Q: The site has a tryptophan lying in a helical surface among several other aromatic rings. What protein is this, and what is meant to bind it?

A: The target is a reverse transcriptase zinc-binding domain-containing protein from Amygdaloideae, possibly just one domain of it. The binder is an 82-residue helical minibinder. Structures and outcomes here are all computed predictions, not measurements.

Q: These are the starting sequences.

Target: MCLYPSWCVLCKEDAENIDHLFIHCSYSLKLWWRMLGALGVEWVIPKGCFELPSINLRISGKGKRAGILRDCLFHAIFWNIWMERNRRIFQGHTGVRVEELWDRIKFWASLWASVSGQFKDYHYSTIMRDMMAVLR

Binder: EDEKEKFLEMLKSFLKKSSGKLSKKEVKHAIEIMLSFVKEFPKILLSGDEKALEAFGRNNVEVFDEFDELFESIMEYFMKND

Predicted complex (target, then binder):
């Protein structure tokens, strides 16, 4: 069921398309900036989603645990943007603020990372609490 | 294609089972399935296949409430036990 005249339900400022939804939307950009802040790097957002996976690989290099968590964080951002967009469109949900979505993203990234053998002695809450130290 | 159908069937089975009795083993299994599925999502998205993305979104609408509830139930399980 198509709901709206193609404008983005996250930022409510521009038309929705794949590149807008995930990397150009002002709401989604705040999530990517939080990831970059946690990584301690400055980064220019790419022009298209096609470039995101290669940039994610380029900025990983602090260690195996950092790489695993960064990869989980990358996928958690994509997934949570998609789920929040769907909640707003299909459930009539007013949505959550980007801060709350970021907390969910940290939770899921940490939980997914915790099933990796590289984190076998780590509880997900430790990974979540110390995320910047693990990423750096 | 055939792998996507098997994945969706496993997820639907897990959602039905999760309605009130999630064991620690079942939660770990759900996490692993979710991560595997989430890792495939950007590939579908970046493929440029609008029909695959539309079909994914349409199927997701029918089970979205159950899937969202599973997501929330897993979060609550971990927050409650921590």
């Amino acid at each position: 069921m198509c709901l709206y005249p193609s404008w983005c339900v996250l930022c409510k400022e521009d038309a929705e398309n794949i590149d807008h939804l995930f990397i150009h939307c002002s709401y989604s950009l705040k999530l990517w900036w939080r990831m970059l802040g946690a990584l301690g790097v400055e980064w220019v957002i790419p022009k298209g989603c096609f470039e995101l996976p290669s940039i994610n690989l380029r900025i990983s290099g602090k260690g195996k645990r950092a790489g695993i968590l960064r990869d989980c964080l990358f996928h958690a951002i994509f997934w949570n943007i998609w789920m929040e967009r769907n909640r707003r469109i299909f459930q009539g949900h007013t949505g959550v603020r980007v801060e709350e979505l970021w907390d969910r993203i940290k939770f899921w990234a940490s939980l997914w990372a915790s099933v990796s053998g590289q984190f076998k002695d780590y509880h997900y809450s430790t990974i979540m609490r110390d995320m910047m130290a693990v990423l750096r | 294609e055939d792998e996507k159908e098997k994945f969706l069937e496993m997820l639907k089975s897990f959602l039905k089972k999760s309605s009130g009795k999630l064991s620690k083993k079942e939660v770990k299994h759900a996490i692993e399935i979710m991560l595997s599925f989430v890792k495939e999502f950007p590939k579908i998205l970046l493929s440029g296949d609008e029909k695959a993305l539309e079909a994914f979104g349409r199927n997701n609408v029918e089970v979205f409430d159950e899937f969202d509830e599973l997501f929330e139930s897993i979060m609550e399980y971990f927050m409650k036990n921590d």

Where do they meet?

A: That tryptophan is the target's W79, and the site also includes its W82, W108 and W112. The binder lays helices 2 and 4 across this surface, helped by helix 3, and forms salt bridges to the target's D71, R87 and R104. Substitutions always refer to the binder, and each mutant is built on the running best and compared with it.

Q: Is M34Y+V38N predicted to enhance affinity, reduce it, or be neutral?

A: To reduce it sharply. In helix 2, M34 lies against the target's W108 and V38 against its H75, W79 and W112. The mutant has no reliable pose. A polar asparagine may suit those rings poorly, or tyrosine may be too bulky.

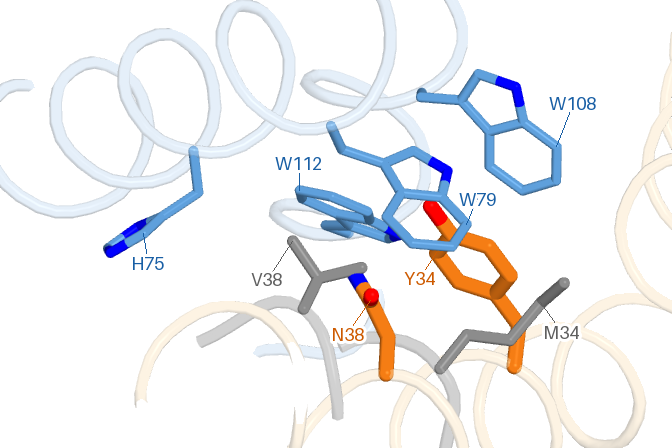
M34Y+V38N near the target's H75, W79, W108 and W112, with old side chains gray, new ones orange and target residues blue. These views use one predicted model apiece and draw its polar contacts as dashes; the text follows the consensus of the predictions, so the two can differ.

Q: Does D68L+I74K+F78L leave predicted binding unchanged?

A: No, it falls steeply. In helix 4, D68 pairs with the target's R87, I74 touches its W108, and F78 meets its F107, L111 and Y124. The mutant cannot be placed with confidence. Removing an acid, putting a charge beside tryptophan and losing a ring could each contribute.

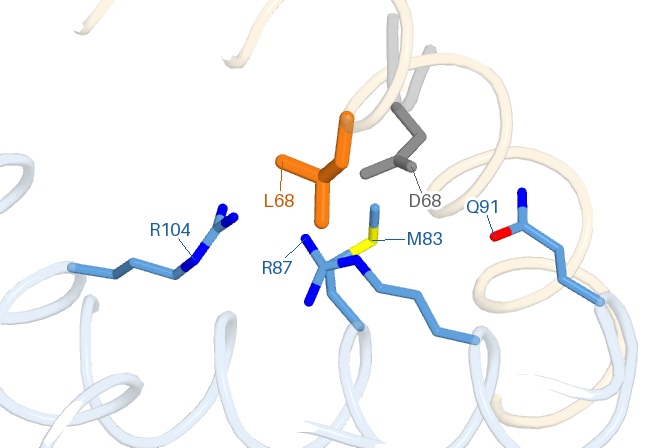
D68L, laid onto the earlier pose, near the target's M83, R87, Q91 and R104.

Q: What does M34H+D68E do to modelled binding?

A: It enhances it, and this becomes the running best. H34 keeps methionine's contact with the target's W108 and adds packing and a hydrogen bond to its W112. E68 preserves the salt bridge to the target's R87, and the binder's F56 gains the target's W79. Histidine plausibly suits a tryptophan patch by being both flat and polar, though the substitutions share the credit.

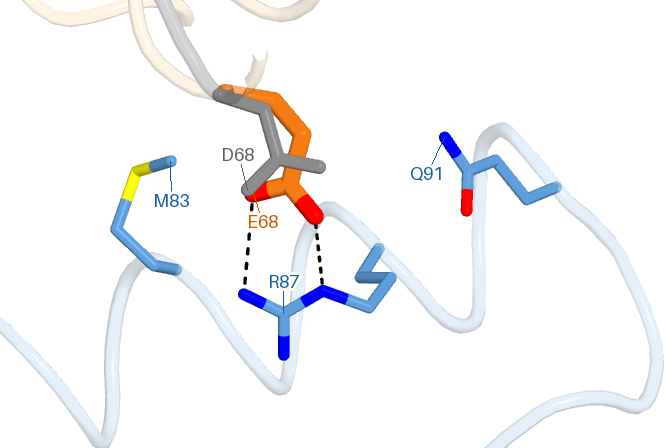
D68E beside the target's M83, R87 and Q91.

Q: What is the expected effect of L35K+I74L?

A: Much weaker binding. K35 still lies on the target's W112, as leucine does, and adds a hydrogen bond to its backbone. In helix 4, L74 only grazes the target's W108. The new bond may not repay the cost of bringing a charge onto a nonpolar surface.

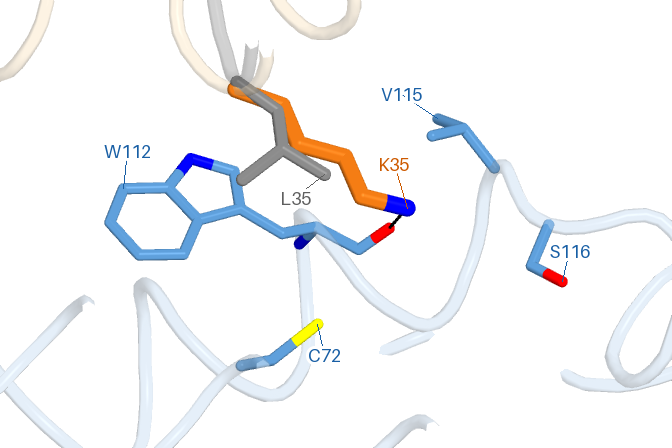
L35K near the target's C72, W112, V115 and S116.

Q: Would L46Y+N59F be preferred over the running best?

A: No, the running best is predicted to bind better. At the end of helix 2, Y46 keeps leucine's contacts with the target's C49 and F50, reaches its P53 and hydrogen-bonds to the C49 backbone. But loop residue 59 loses its faint touch on the target's F90, and the binder's P42 and E68 lose the target's H75 and R87, respectively. The local gain seems to cost contacts elsewhere.

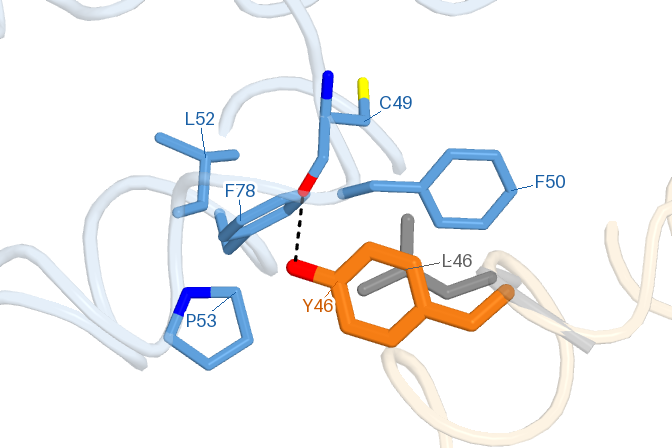
L46Y near the target's C49, F50, P53 and F78.

Q: How would you classify F41V+N59V+E68L?

A: As affinity-reducing, by prediction. F41 in helix 2 sits among the target's F22, F78, W79 and W82, whereas valine reaches only W79. L68 cannot form the salt bridge to the target's R87, and V59 makes no lasting contact. An underfilled aromatic pocket and a lost charge pair are both plausible causes.

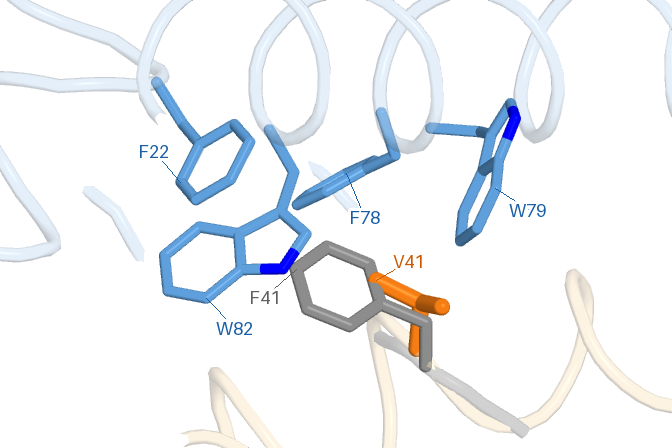
F41V among the target's F22, F78, W79 and W82.

Q: Does modelled binding stay the same with I31M+V38Y?

A: No, it drops greatly. I31 in helix 2 rests on the target's L111, W112 and V115, and V38 on its W79 and W112. No dependable pose emerges for the mutant. Tyrosine may not fit where valine does, although methionine's part cannot be separated.

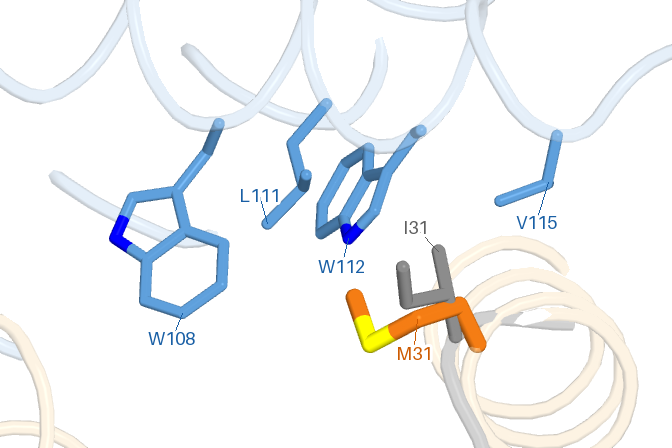
I31M near the target's W108, L111, W112 and V115.

Q: Explain what I31K+L35A+N60K does in the predictions.

A: It badly impairs binding. K31 retains only the target's V115, and A35 is too short to hold its W112. K60 in helix 4 finds the target's W79 and M83, but the binder shifts and its H34 leaves the target's W108. The nonpolar side chains at 31 and 35 probably help seat helix 2.

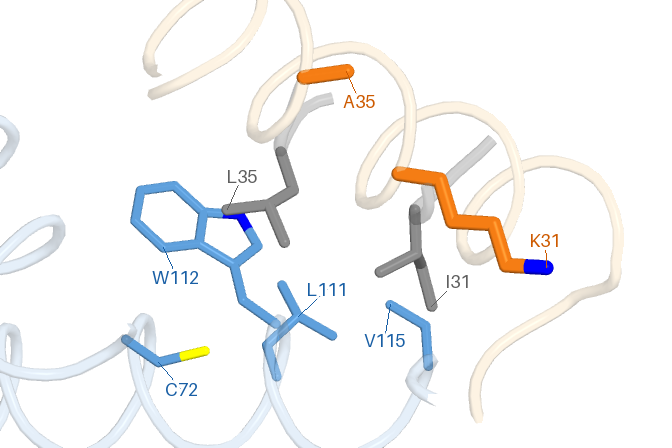
I31K+L35A near the target's L111, W112 and V115.

Q: Briefly, what is expected from E32K+D82E?

A: Essentially no effect on binding, so neither substitution is kept. Residue 32 in helix 2 touches the target's V115 with either charge. At the binder's tail, E82 loses aspartate's hydrogen bond to the target's Y124, while the binder's R58 gains one to the target's Y4. These peripheral changes may be minor, or may cancel.

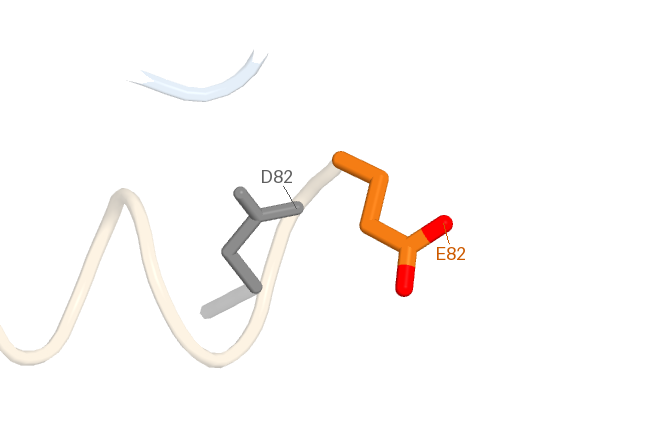
D82E, with the old binder laid onto the new pose and no target residue close enough to draw.

Q: Would V38G+R58E+D82S engage the target better than the running best?

A: No, its predicted binding is far weaker. G38 gives up valine's packing on the target's W79 and W112. Loop residue 58 moves from the target's W82 to its F90, and S82 loses the hydrogen bond to the target's Y124. Glycine is a likely culprit, since it leaves a gap and tends to destabilize helices.

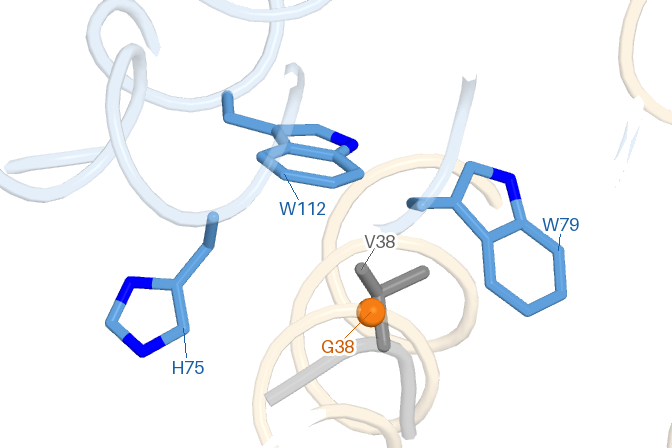
V38G near the target's H75, W79 and W112.

Q: Which class does L35F+F64M+E68A fall into?

A: It is predicted to reduce affinity. F35 keeps the target's W112 and adds its C72 and H75. In helix 4, however, F64 spans the target's M83, N86, R87, F90 and Q91, while methionine keeps only M83. A68 loses the salt bridge to the target's R87, and the binder's K39 loses its own to D71. The losses apparently outweigh the added packing.

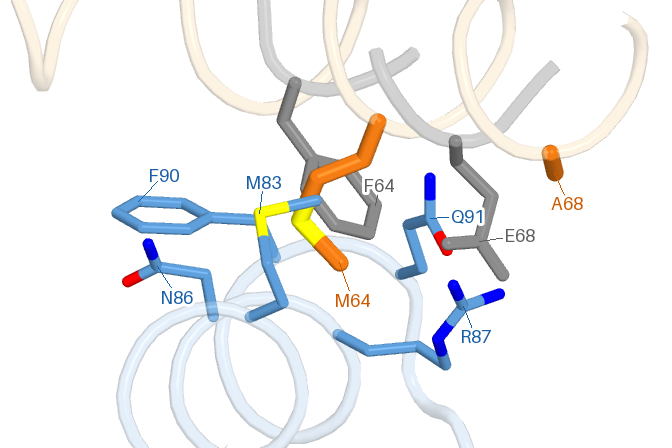
F64M+E68A near the target's M83, N86, R87, F90 and Q91.

Q: Is predicted binding unaffected by G57S+F64W+E68A?

A: No, it goes down. S57, in the loop after helix 3, settles on the target's W82. W64 meets the target's W79, M83 and N86 but lets go of R87, F90 and Q91, and the binder's F56 loses W79. With A68 again removing the salt bridge, the larger ring cannot take sole blame.

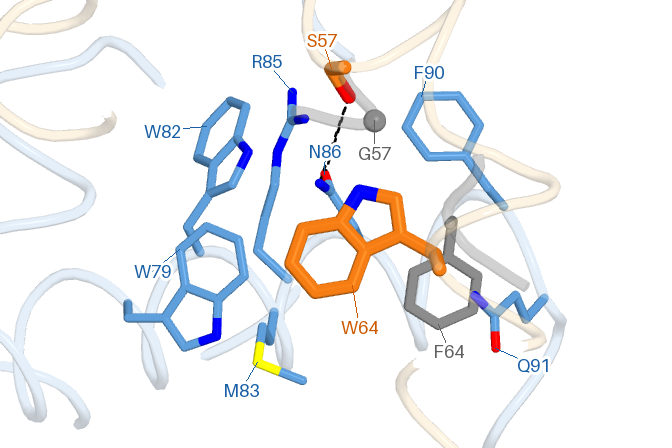
F64W+G57S near the target's W79, W82, M83, N86 and F90.

Q: What does I31V+P42K do to computed binding?

A: It impairs it. V31 still touches the target's L111, W112 and V115, and K42 in helix 2 touches its H75, as proline does. The binder's E50 gains the target's I18, but its K39 loses the salt bridge to the target's D71. That loss may matter, though the substituted residues' own contacts explain little.

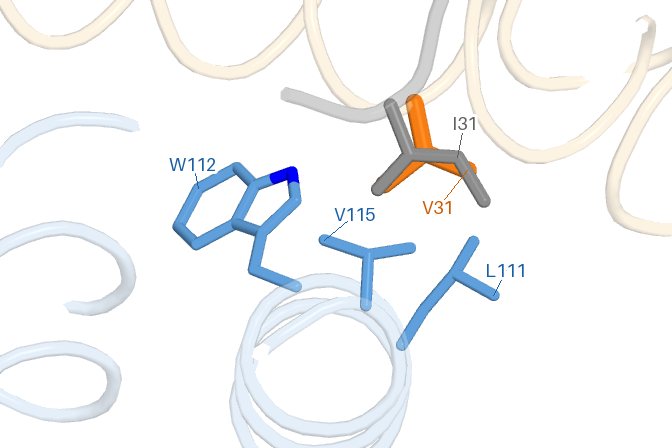
I31V against the target's L111, W112 and V115.

Q: What effect should I expect from I33L+F67V?

A: Stronger binding is expected, making this the running best. Residue 33 in helix 2 has no lasting target contact either way, and V67 in helix 4 gives up phenylalanine's packing on the target's W79 and M83. The contacts do not explain the gain. Perhaps the binder's helices sit together more comfortably.

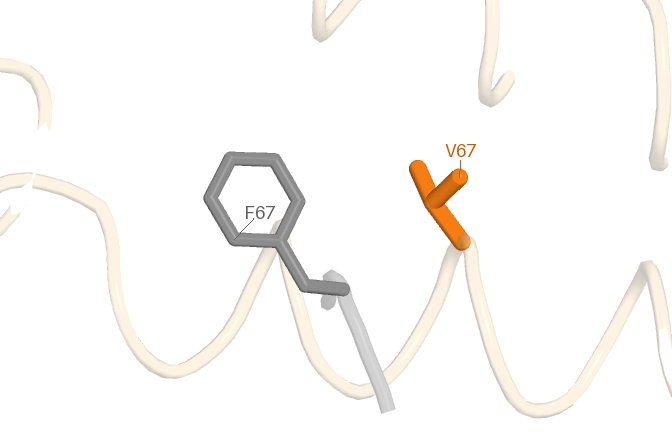
F67V, with the old binder laid onto the new pose and no target residue close enough to draw.

Q: Is A30I+L45I+A55Q preferable to the running best?

A: No, it is modelled to bind less well. Residues 30 and 55 stay off the target. In helix 2, L45 meets the target's I18, F22 and F78, while isoleucine keeps F22 and picks up C49. The binder's E54 gains a salt bridge to the target's R85, but its E72 loses one to R104. Leucine's shape may fit this pocket better.

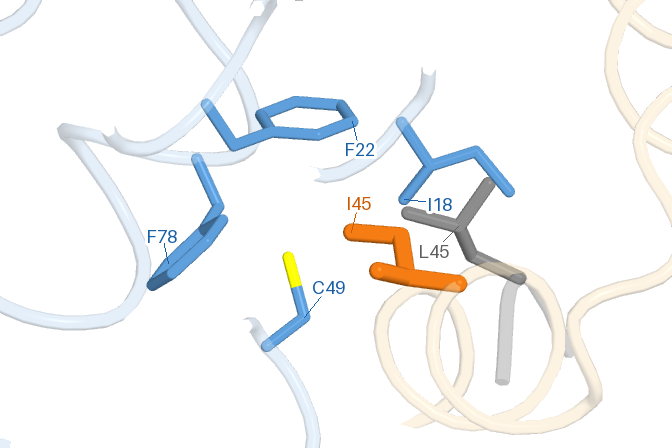
L45I near the target's I18, F22, C49 and F78.

Q: Is F7Q+V38G+E54D enhancing, reducing or neutral?

A: Strongly affinity-reducing in the prediction, with no trustworthy pose. F7 in helix 1 and E54 in helix 3 have no stable target contacts to lose, whereas V38 rests on the target's W79 and W112. Suspicion again falls on the glycine.

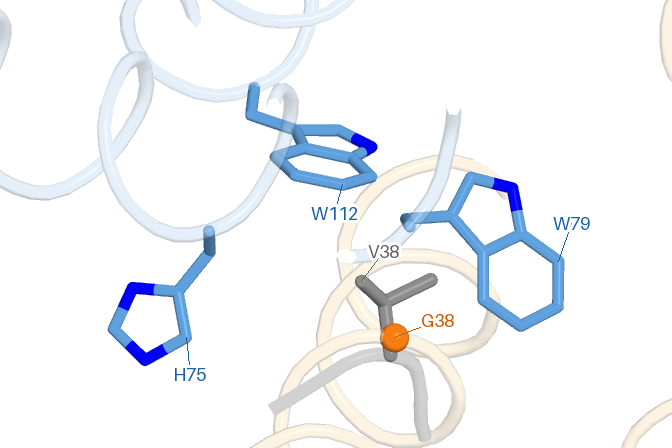
V38G beside the target's H75, W79 and W112.

Q: Does I44A+G57N leave modelled binding as it is?

A: No, it falls a long way. N57 presses on the target's W82, which glycine only brushes. The pose moves, and the binder's L53 and F56 lose their packing and backbone hydrogen bond to W82, respectively. The loop may need glycine's flexibility, though I44A, off the interface in helix 2, could also loosen the fold.

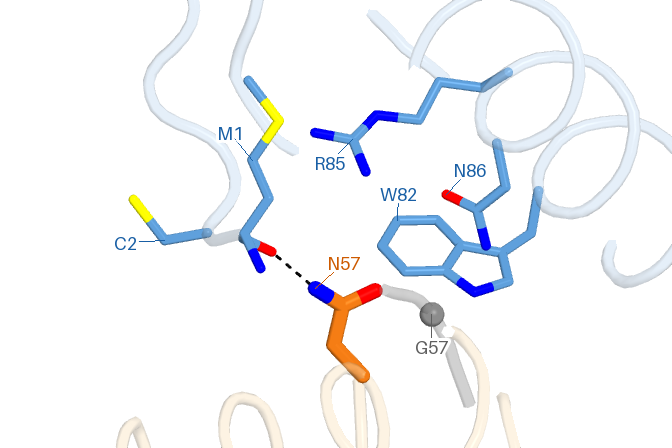
G57N near the target's W82, R85 and N86.

Q: Explain the predicted effect of F7Q+M10K+D82S.

A: It enhances binding and becomes the running best. Neither the helix 1 positions nor the tail residue holds a lasting target contact before or after, so the contacts offer no explanation. F7Q and D82S each appear earlier alongside V38G, which strengthens the case against that glycine.

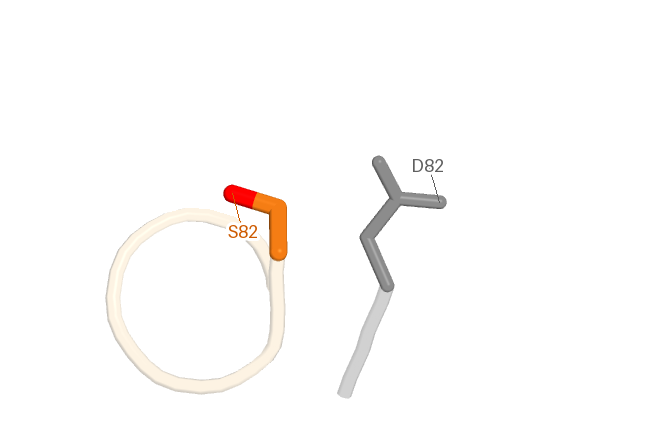
D82S, with no target residue close enough to draw.

Q: In short, what is expected of G57R+R58T?

A: Greatly diminished binding. R57 only skims the target's W82 and R85, and T58 loses arginine's packing on its F90. The binder shifts, and its F56 loses backbone hydrogen bonds to the target's W82 and N86. This again suggests that the loop's shape depends on glycine.

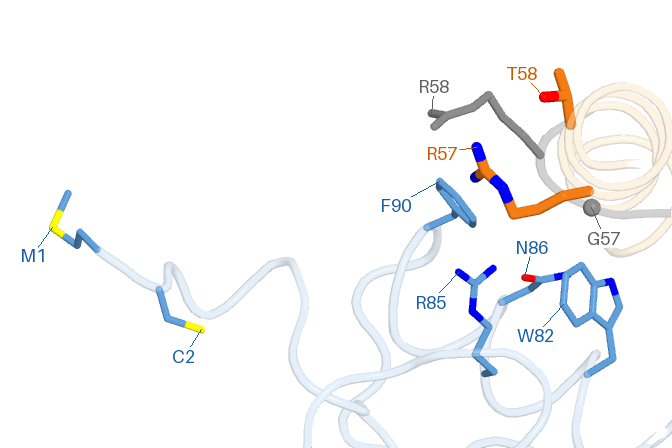
G57R+R58T near the target's W82, R85, N86 and F90.

Q: Which design is best overall?

A: The one carrying F7Q+M10K+I33L+M34H+F67V+D68E+D82S. It is predicted to bind far better than the start, with a confidently modelled interface.

Final binder: EDEKEKQLEKLKSFLKKSSGKLSKKEVKHAIELHLSFVKEFPKILLSGDEKALEAFGRNNVEVFDEVEELFESIMEYFMKNS

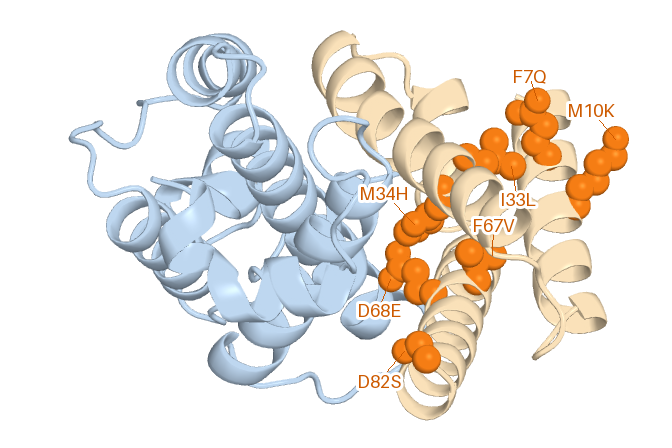
The final complex, with the target pale blue, the binder pale orange and side chains that differ from the start as orange spheres.

Q: What does this target want from a binder?

A: The predictions favor a closely fitted, mostly nonpolar helix 2. That means I31 and L35 on the target's W112 patch, a compact V38 against its W79 and W112, an aromatic F41 in the pocket lined by its F22, F78, W79 and W82, and leucines at 45 and 46. H34 adds a ring that can hydrogen-bond to the target's W112.

On helix 4, they favor F64 over the target's W79 and M83, and an acid at 68. In the final model, E68 pairs with the target's R87 and R104 and hydrogen-bonds to its W79. The binder's K39 complements the target's D71, while G57 appears to help the F56 backbone reach the target's W82 and N86.

They disfavor glycine, asparagine or tyrosine at 38, lysine at 31 or 35, shrinking F41, removing the acid at 68, and replacing G57. Every mutant combines substitutions, so these preferences for individual positions remain inferences.